# Shaping a minibinder for a bacterial DUF4406 protein

The starting design is a 68-residue minibinder, two helices joined by a loop, lying against a mostly helical face of a bacterial DUF4406 domain-containing protein.

Target sequence: MRIYVAGPMTGFPNLNFPAFHEAARRLRAAGHEVVNPAEINADPSTGWVECMRADIRELVTCDAIHLLPGWERSRGATLEVHIAKTLGFEVTTHEEVTA

Starting design: SRRLRRRILRRRILILFDEFLERQFASGDPDSPDGGPSEAALRRFFRRLDASARAVDALVEAEEEAQQ

Predicted starting complex, target first:
Amino acid sequence: MRIYVAGPMTGFPNLNFPAFHEAARRLRAAGHEVVNPAEINADPSTGWVECMRADIRELVTCDAIHLLPGWERSRGATLEVHIAKTLGFEVTTHEEVTA
Amino acid sequence: SRRLRRRILRRRILILFDEFLERQFASGDPDSPDGGPSEAALRRFFRRLDASARAVDALVEAEEEAQQ
């Protein structure tokens, strides 16, 4: 599957990039293609609009969304989840490590 | 079909989202602590997205009936 990783960035150490990268690593090791926003928008100075534009263009190409802890408190992640559910994506959470 | 639905809706989502982003940039909405959209802006976007999904569902259903 092609899986999009969603979760909070703002207010976390290192914009929570380590959590994004670890999830991507585990999902790729399990044989999935992964879209990782921390790889798309590696420069932390990139503005919110530009980040979300790039992220959503990739999100709509995916089949599933993987949710990091704390995603419920992130407006960006919540938006991504709503779009994903509208498209009928499979939804998985961090607690389900199947690799 | 689900593939047809997803293809149509994917395109409509990108259009709706680009419009949403332009409104956020133009408004300069100060309510988000991370520079993102306000809660009200998100609710409006979600309402329009949900409405678009319902319209696409109706289109796909009508198309499949015409092919029978």

The binder's first helix runs along a hydrophobic strip that includes target I56, V60, I83 and L87. Its loop reaches target W48 and R75, and its second helix covers target L79 and H82. All structures and outcomes here are computed predictions, plausible but untested by experiment. Residues belong to the binder unless marked as the target's.

## Trial 1

How does the D34→N, G35→L, L49→Y variant bind compared with the starting design?

Prediction: Far more weakly, so the starting design remains the current lead. Y49 adds hydrogen bonds to target T86 and the backbone of target I83, but F20 and L42 lose target L79, and F45 loses target I83. In the loop, N34 gives up target T10 and L35 only grazes target R75. The bulky tyrosine may prop the surfaces apart.

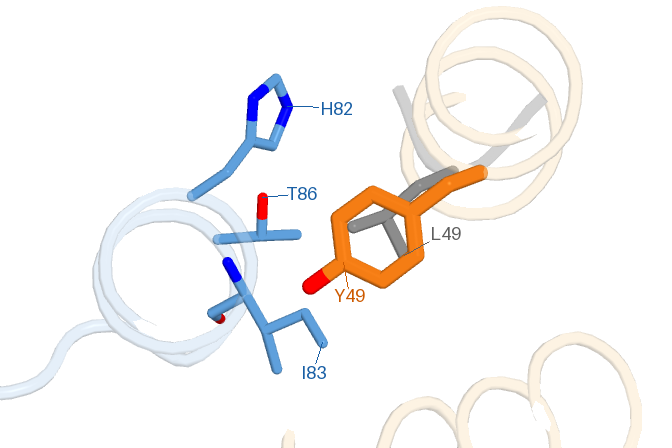
L49→Y beside target H82, I83 and T86, with the old side chain gray, the new one orange and target residues blue. Dashes in these pictures mark polar contacts in a single prediction; only those that persist from model to model count as bonds in the text.

## Trial 2

Claim: I13→V, L21→E and F45→R make a better binder than the current lead. Agree or disagree?

Prediction: Disagree; it is expected to bind far worse. The original side chains cover target V49, R53, I83 and L87, while the variant cannot be placed reliably on the target. Trimming one hydrophobic residue and putting charges in place of the others probably undermines the binding face.

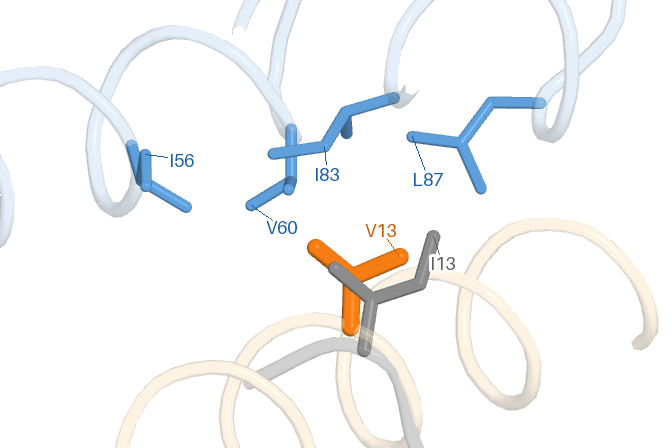
I13→V with target I56, V60, I83 and L87.

## Trial 3

Is the G36→Q, L49→I, E63→V variant a gain, a loss or neutral for binding?

Prediction: A gain, and it becomes the current lead. Q36 rests against target W48, which glycine hardly reaches. I49 keeps target T86 and trades target I83 for H82, while L14 loses target R57. Position 63 stays off the interface. Covering the tryptophan is a plausible benefit, though no swap is tested alone.

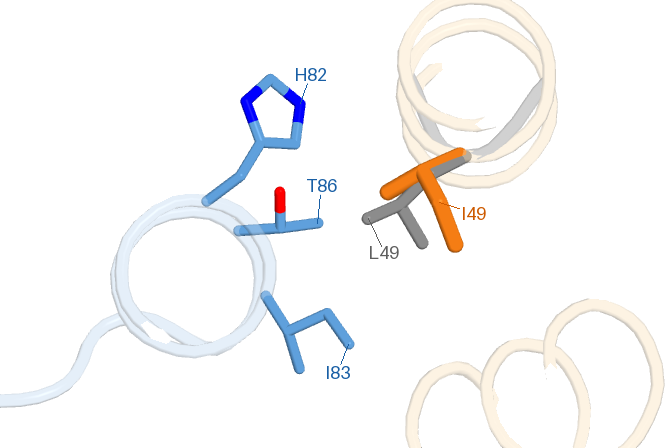
L49→I with target H82, I83 and T86.

## Trial 4

Would dropping the F17→V, F25→E variant mean missing a better binder?

Prediction: Yes; its modelled binding is better, and it takes over as the current lead. V17 keeps target I56 but gives up target M52 and L79. Unlike the phenylalanine it replaces, E25 engages the target, lying against target V49 and forming a salt bridge with target R53. I13 gains target T86 and L21 gains target M52, though F45 loses target I83. The charge pair, a closer fit around valine, or both may help.

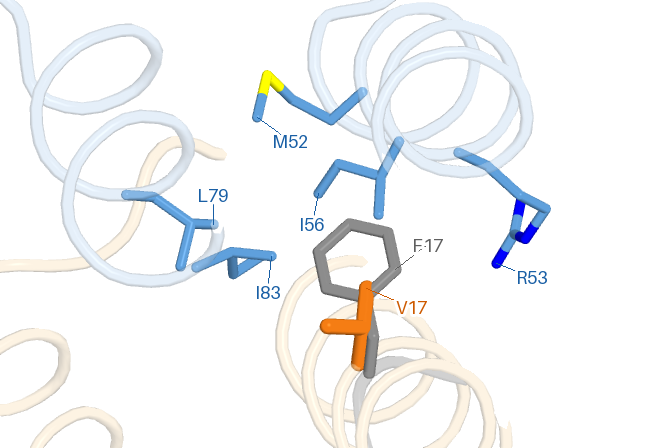
F17→V among target M52, R53, I56, L79 and I83.

## Trial 5

With L21→F, E22→R and D29→A, does the binder become less sticky toward the target?

Prediction: Yes, less sticky, so the lead stands. F21 spreads onto target V49 and I56, but R22 brings a positive charge close to target R53, whose salt bridge with E25 disappears. Position 29 makes no lasting contact either way. The disturbed charge pairing may outweigh the extra packing.

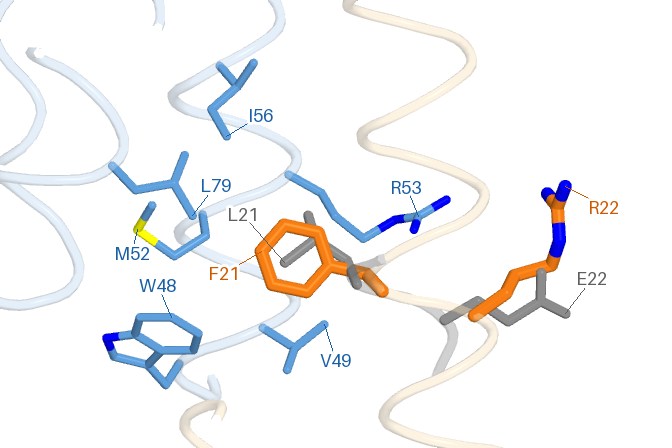
L21→F and E22→R with target W48, V49, M52, R53, I56 and L79.

## Trial 6

How does the R10→I, L14→M, E39→R variant bind compared with the current lead?

Prediction: About as tightly, and the swaps are not kept. I10 loses arginine's hydrogen bond to the target V60 backbone but reaches target L87, and M14 adds target I56. R39 sits near the like charge of target R75, and R6 loses its bond to target G88. Added hydrophobic contact may offset these polar costs.

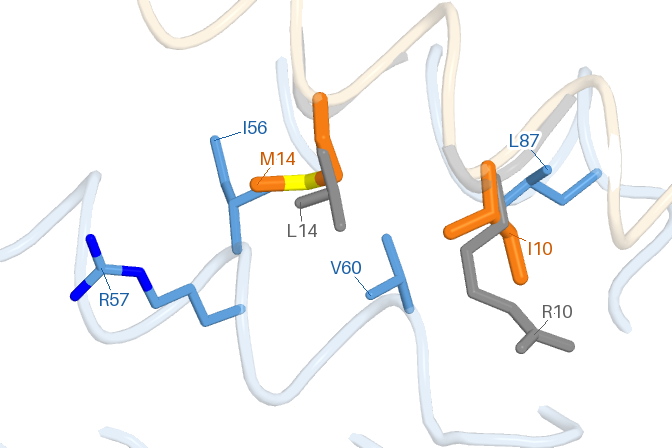
L14→M and R10→I with target I56, R57, V60 and L87.

## Trial 7

Claim: D18→V and F46→L improve on the current lead. Agree or disagree?

Prediction: Disagree; computed binding is about equal, and the lead is unchanged. V18 forfeits the salt bridge to target R53. L46 holds target L79 and H82 but releases target T78, which L42 picks up. E25 also pairs with target R53, perhaps making D18 dispensable.

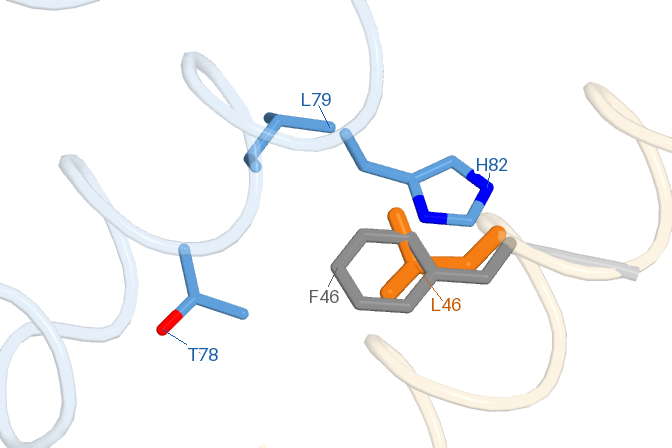
F46→L with target T78, L79 and H82.

## Trial 8

Is the R5→G, P37→I variant a gain, a loss or neutral?

Prediction: A loss, so it is set aside. G5 cannot make arginine's hydrogen bond to the target T86 backbone. I37 keeps proline's contacts with target W48 and R75, yet Q36 loses target W48 and I13 loses target T86, while F20 gains target L79. Adding glycine and removing proline may both loosen the binder.

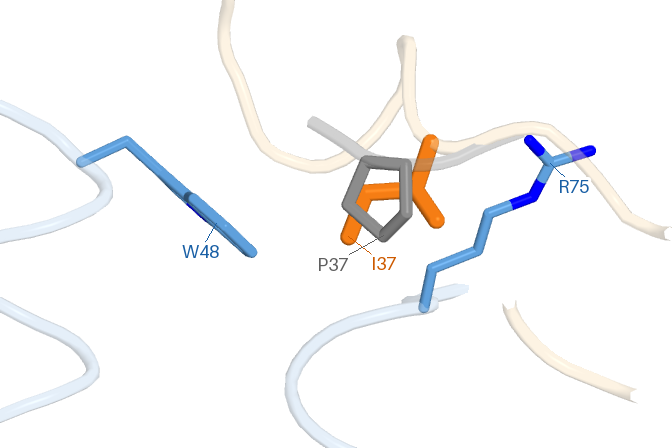
P37→I with target W48 and R75.

## Trial 9

Would leaving out the V17→L, D18→Y, E22→R variant mean missing a better binder?

Prediction: No, drop it; modelled binding declines. L17 extends beyond target I56 to target L79 and I83. Y18 leans on target R53 in place of a salt bridge, and position 22 still only brushes that arginine. Losing the bridge is tolerated in trial 7, so added bulk or the further shift toward positive charge may be responsible.

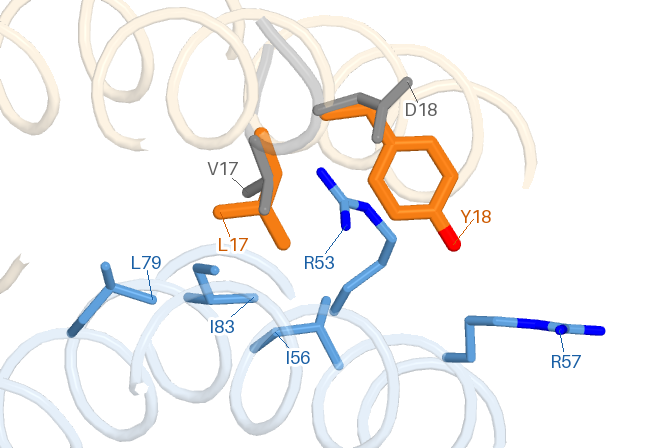
V17→L and D18→Y with target R53, I56, R57, L79 and I83.

## Trial 10

Do D29→E, F45→L and A55→P make the binder less sticky?

Prediction: Yes, less sticky, and the lead stays. L45 touches target L79 as phenylalanine does, and positions 29 and 55 remain off the interface, yet L9 loses target T86 and L87. The swapped residues' contacts do not explain this; proline may distort the second helix and shift its neighbor.

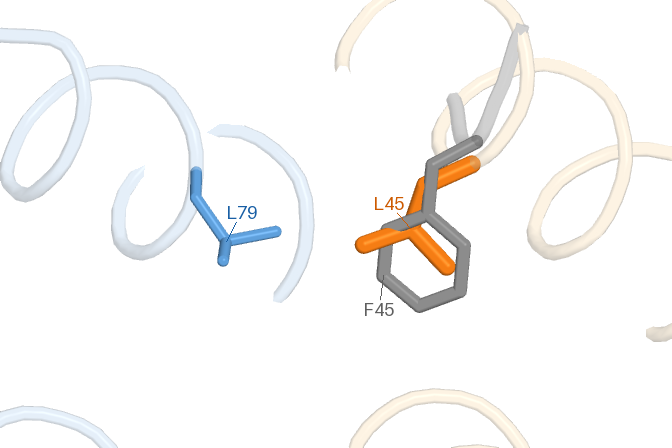
F45→L beside target L79.

## Trial 11

How does the V17→M, P37→D variant bind relative to the current lead?

Prediction: More weakly, so neither swap is kept. M17 reaches only target I56, as valine does. D37 loses proline's packing against target W48 and its backbone hydrogen bond to target R75. Q36 also leaves target W48 and I13 leaves target T86, although F45 regains target I83. A loosened loop is a likely cause.

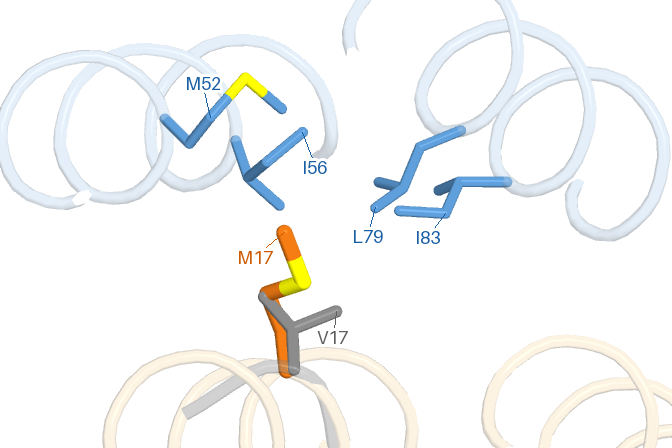
V17→M with target M52, I56, L79 and I83.

## Trial 12

Claim: L14→F, L42→V and F46→I give a better binder. Agree or disagree?

Prediction: Disagree; expected binding is far worse than the current lead's. F14 moves from target V60 to R57, V42 loses target R75 and L79, and I46 keeps target H82 but not T78 or L79. I49 gains target I83. Uncovering target L79 probably hurts, and beta-branched valine and isoleucine may fit this stretch of helix poorly.

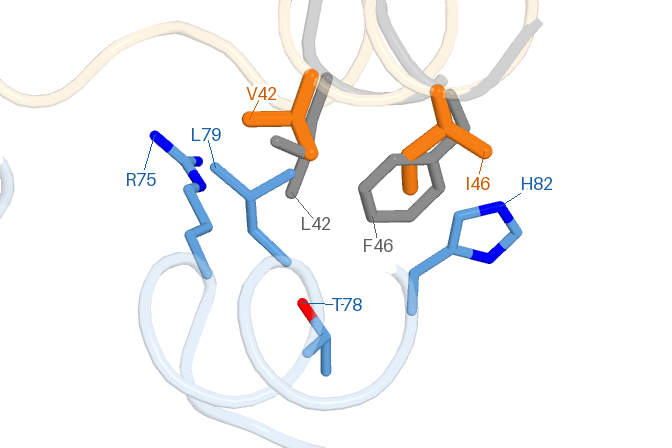
F46→I and L42→V with target R75, T78, L79 and H82.

## Trial 13

Do D34→F, E39→Y and F46→Q amount to a gain, a loss or a neutral change?

Prediction: Neutral, so the lead holds. F34 makes a backbone-to-backbone hydrogen bond with target W48, and Y39 lies against target R75, where the old residues make only glancing contact. Q46 stays on target H82, adding a backbone hydrogen bond, but leaves target T78 and L79. The changes may cancel.

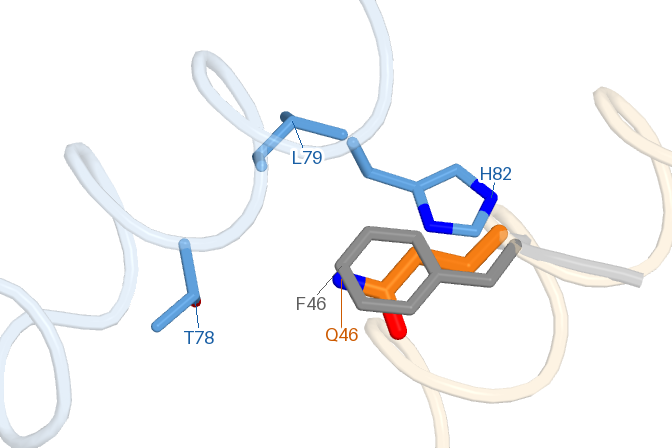
F46→Q with target T78, L79 and H82.

## Trial 14

Would discarding the R6→Q, V17→W, L42→M variant mean missing a better binder?

Prediction: No, let it go; computed binding falls. Q6 still bonds to the target L87 backbone but loses target G88 and F89. W17 adds target M52 and L79, and M42 adds target T78, while L21 loses target M52 and I13 loses target T86. Tryptophan may displace its neighbors, and glutamine lacks arginine's reach.

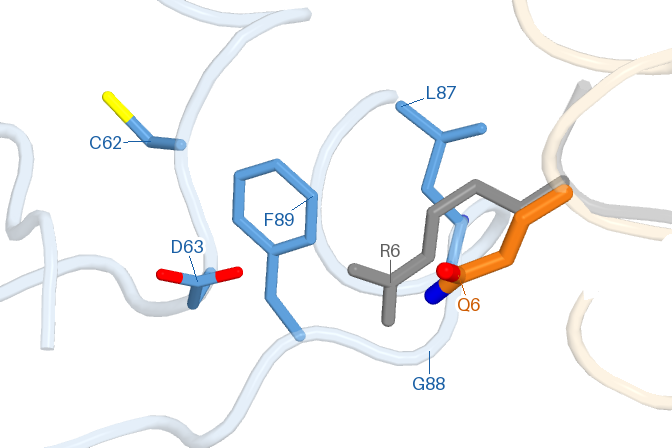
R6→Q with target C62, D63, L87, G88 and F89.

## Trial 15

With R10→F and I13→F, does the binder become less sticky?

Prediction: Yes, far less sticky than the current lead. F10 touches target V60 but cannot hydrogen-bond to its backbone, and F13 loses target I83. Nearby, R6 loses its bond to target G88 and L9 slips off target T86. Since R10→I is tolerated in trial 6, aromatic bulk seems a likelier cause than the missing bond at position 10.

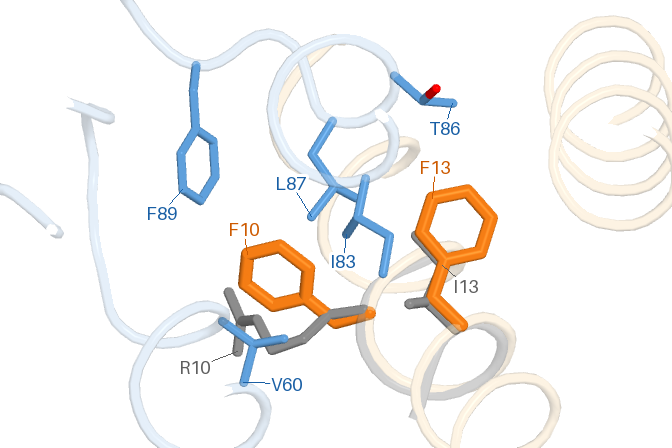
I13→F and R10→F with target V60, I83, T86, L87 and F89.

## Trial 16

How does the R6→M, L9→Q, L14→M variant compare with the current lead?

Prediction: It binds more weakly and is not kept. M6 touches target L87 without arginine's hydrogen bonds, polar Q9 gives up leucine's packing on target T86 and L87, and R5 loses its bond to target T86. M14 adds target I56 and R57 and is tolerated in trial 6, which points toward positions 6 and 9.

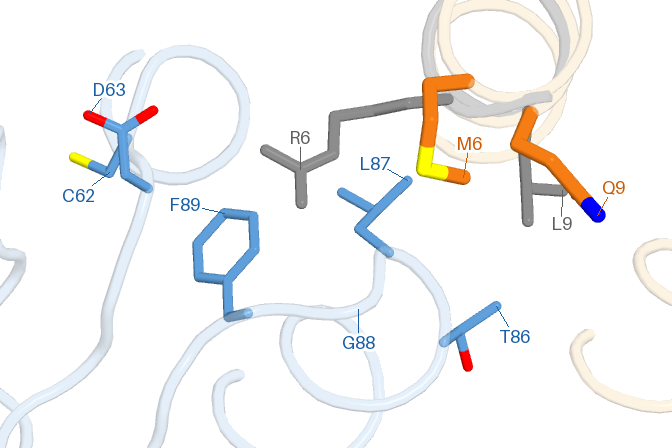
R6→M and L9→Q with target C62, D63, T86, L87, G88 and F89.

## Trial 17

Claim: E22→R, Q24→F and E39→Q make a better binder. Agree or disagree?

Prediction: Agree; it is expected to bind better and becomes the current lead. F24 and Q39 turn glancing contacts into packing against target V49 and R75, respectively. Target R75 also gains a hydrogen bond from S32, a salt bridge from D34 and contact with Q36. Position 22 still only skims target R53, so the benefit plausibly comes from the new packing and the more engaged loop.

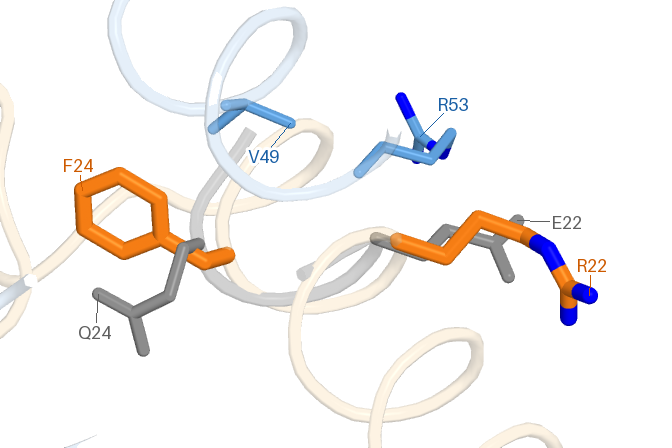
Q24→F and E22→R with target V49 and R53.

## Trial 18

Is the D34→Q, P37→N, F46→I variant a gain, a loss or neutral?

Prediction: A large loss, leaving the lead in place. Q34 loses the salt bridge to target R75, N37 lets go of target W48 and R75, and I46 loses target L79. S32 also parts from target R75, and Q36 from target W48. Much of the loop's hold seems to unravel together.

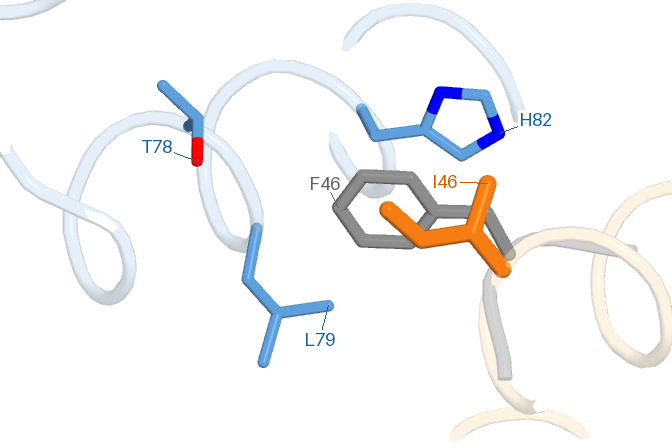
F46→I with target T78, L79 and H82.

## The final design

The best design comes from trial 17 and is predicted to bind far better than the start, with a confidently modelled interface. It carries F17→V, E22→R, Q24→F, F25→E, G36→Q, E39→Q, L49→I and E63→V.

Final sequence: SRRLRRRILRRRILILVDEFLRRFEASGDPDSPDGQPSQAALRRFFRRIDASARAVDALVEAVEEAQQ

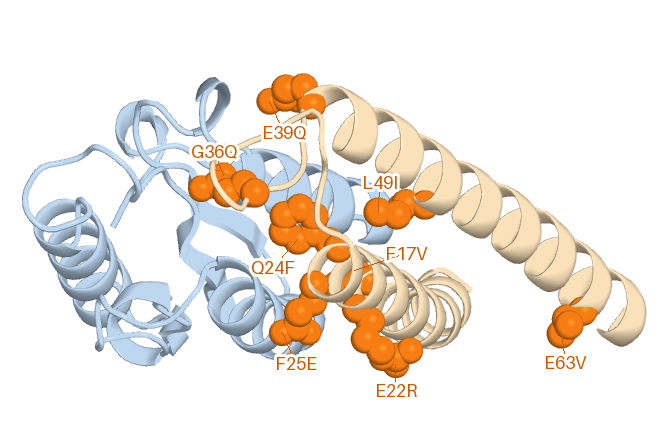
The whole final complex, with the target pale blue, the binder pale orange and side chains that differ from the start as orange spheres.

## What does this target want from a binder?

Because the swaps come in groups, preferences at single positions are inferences. Early in the first helix, the predictions favor long hydrogen-bond donors: R5 and R6 reach the backbone of target T86, L87 and G88, and R6 pairs with target D63. Along the hydrophobic strip they favor aliphatic L9, I13, L14 and L21, with a compact valine at 17. Further on, F24 covers target V49, and acidic E25 and D18 meet target R53, though D18 appears replaceable.

In and beside the loop, the predictions favor P37 and Q36 against target W48, with polar S32, D34 and Q39 around target R75. In the second helix, hydrophobic L42, F45 and F46 cover target L79, while I49 and D50 meet target H82. Position 46 appears to accept leucine or glutamine, whereas both variants with isoleucine there fare far worse.

The predictions disfavor aromatic bulk at 13, 14, 17, 21 or 49, charges at 21 and 45, replacing R6 or P37, and glycine or proline within the helices. A larger side chain often touches more of the target while its neighbors lose their hold, so each swap is best judged across the whole interface.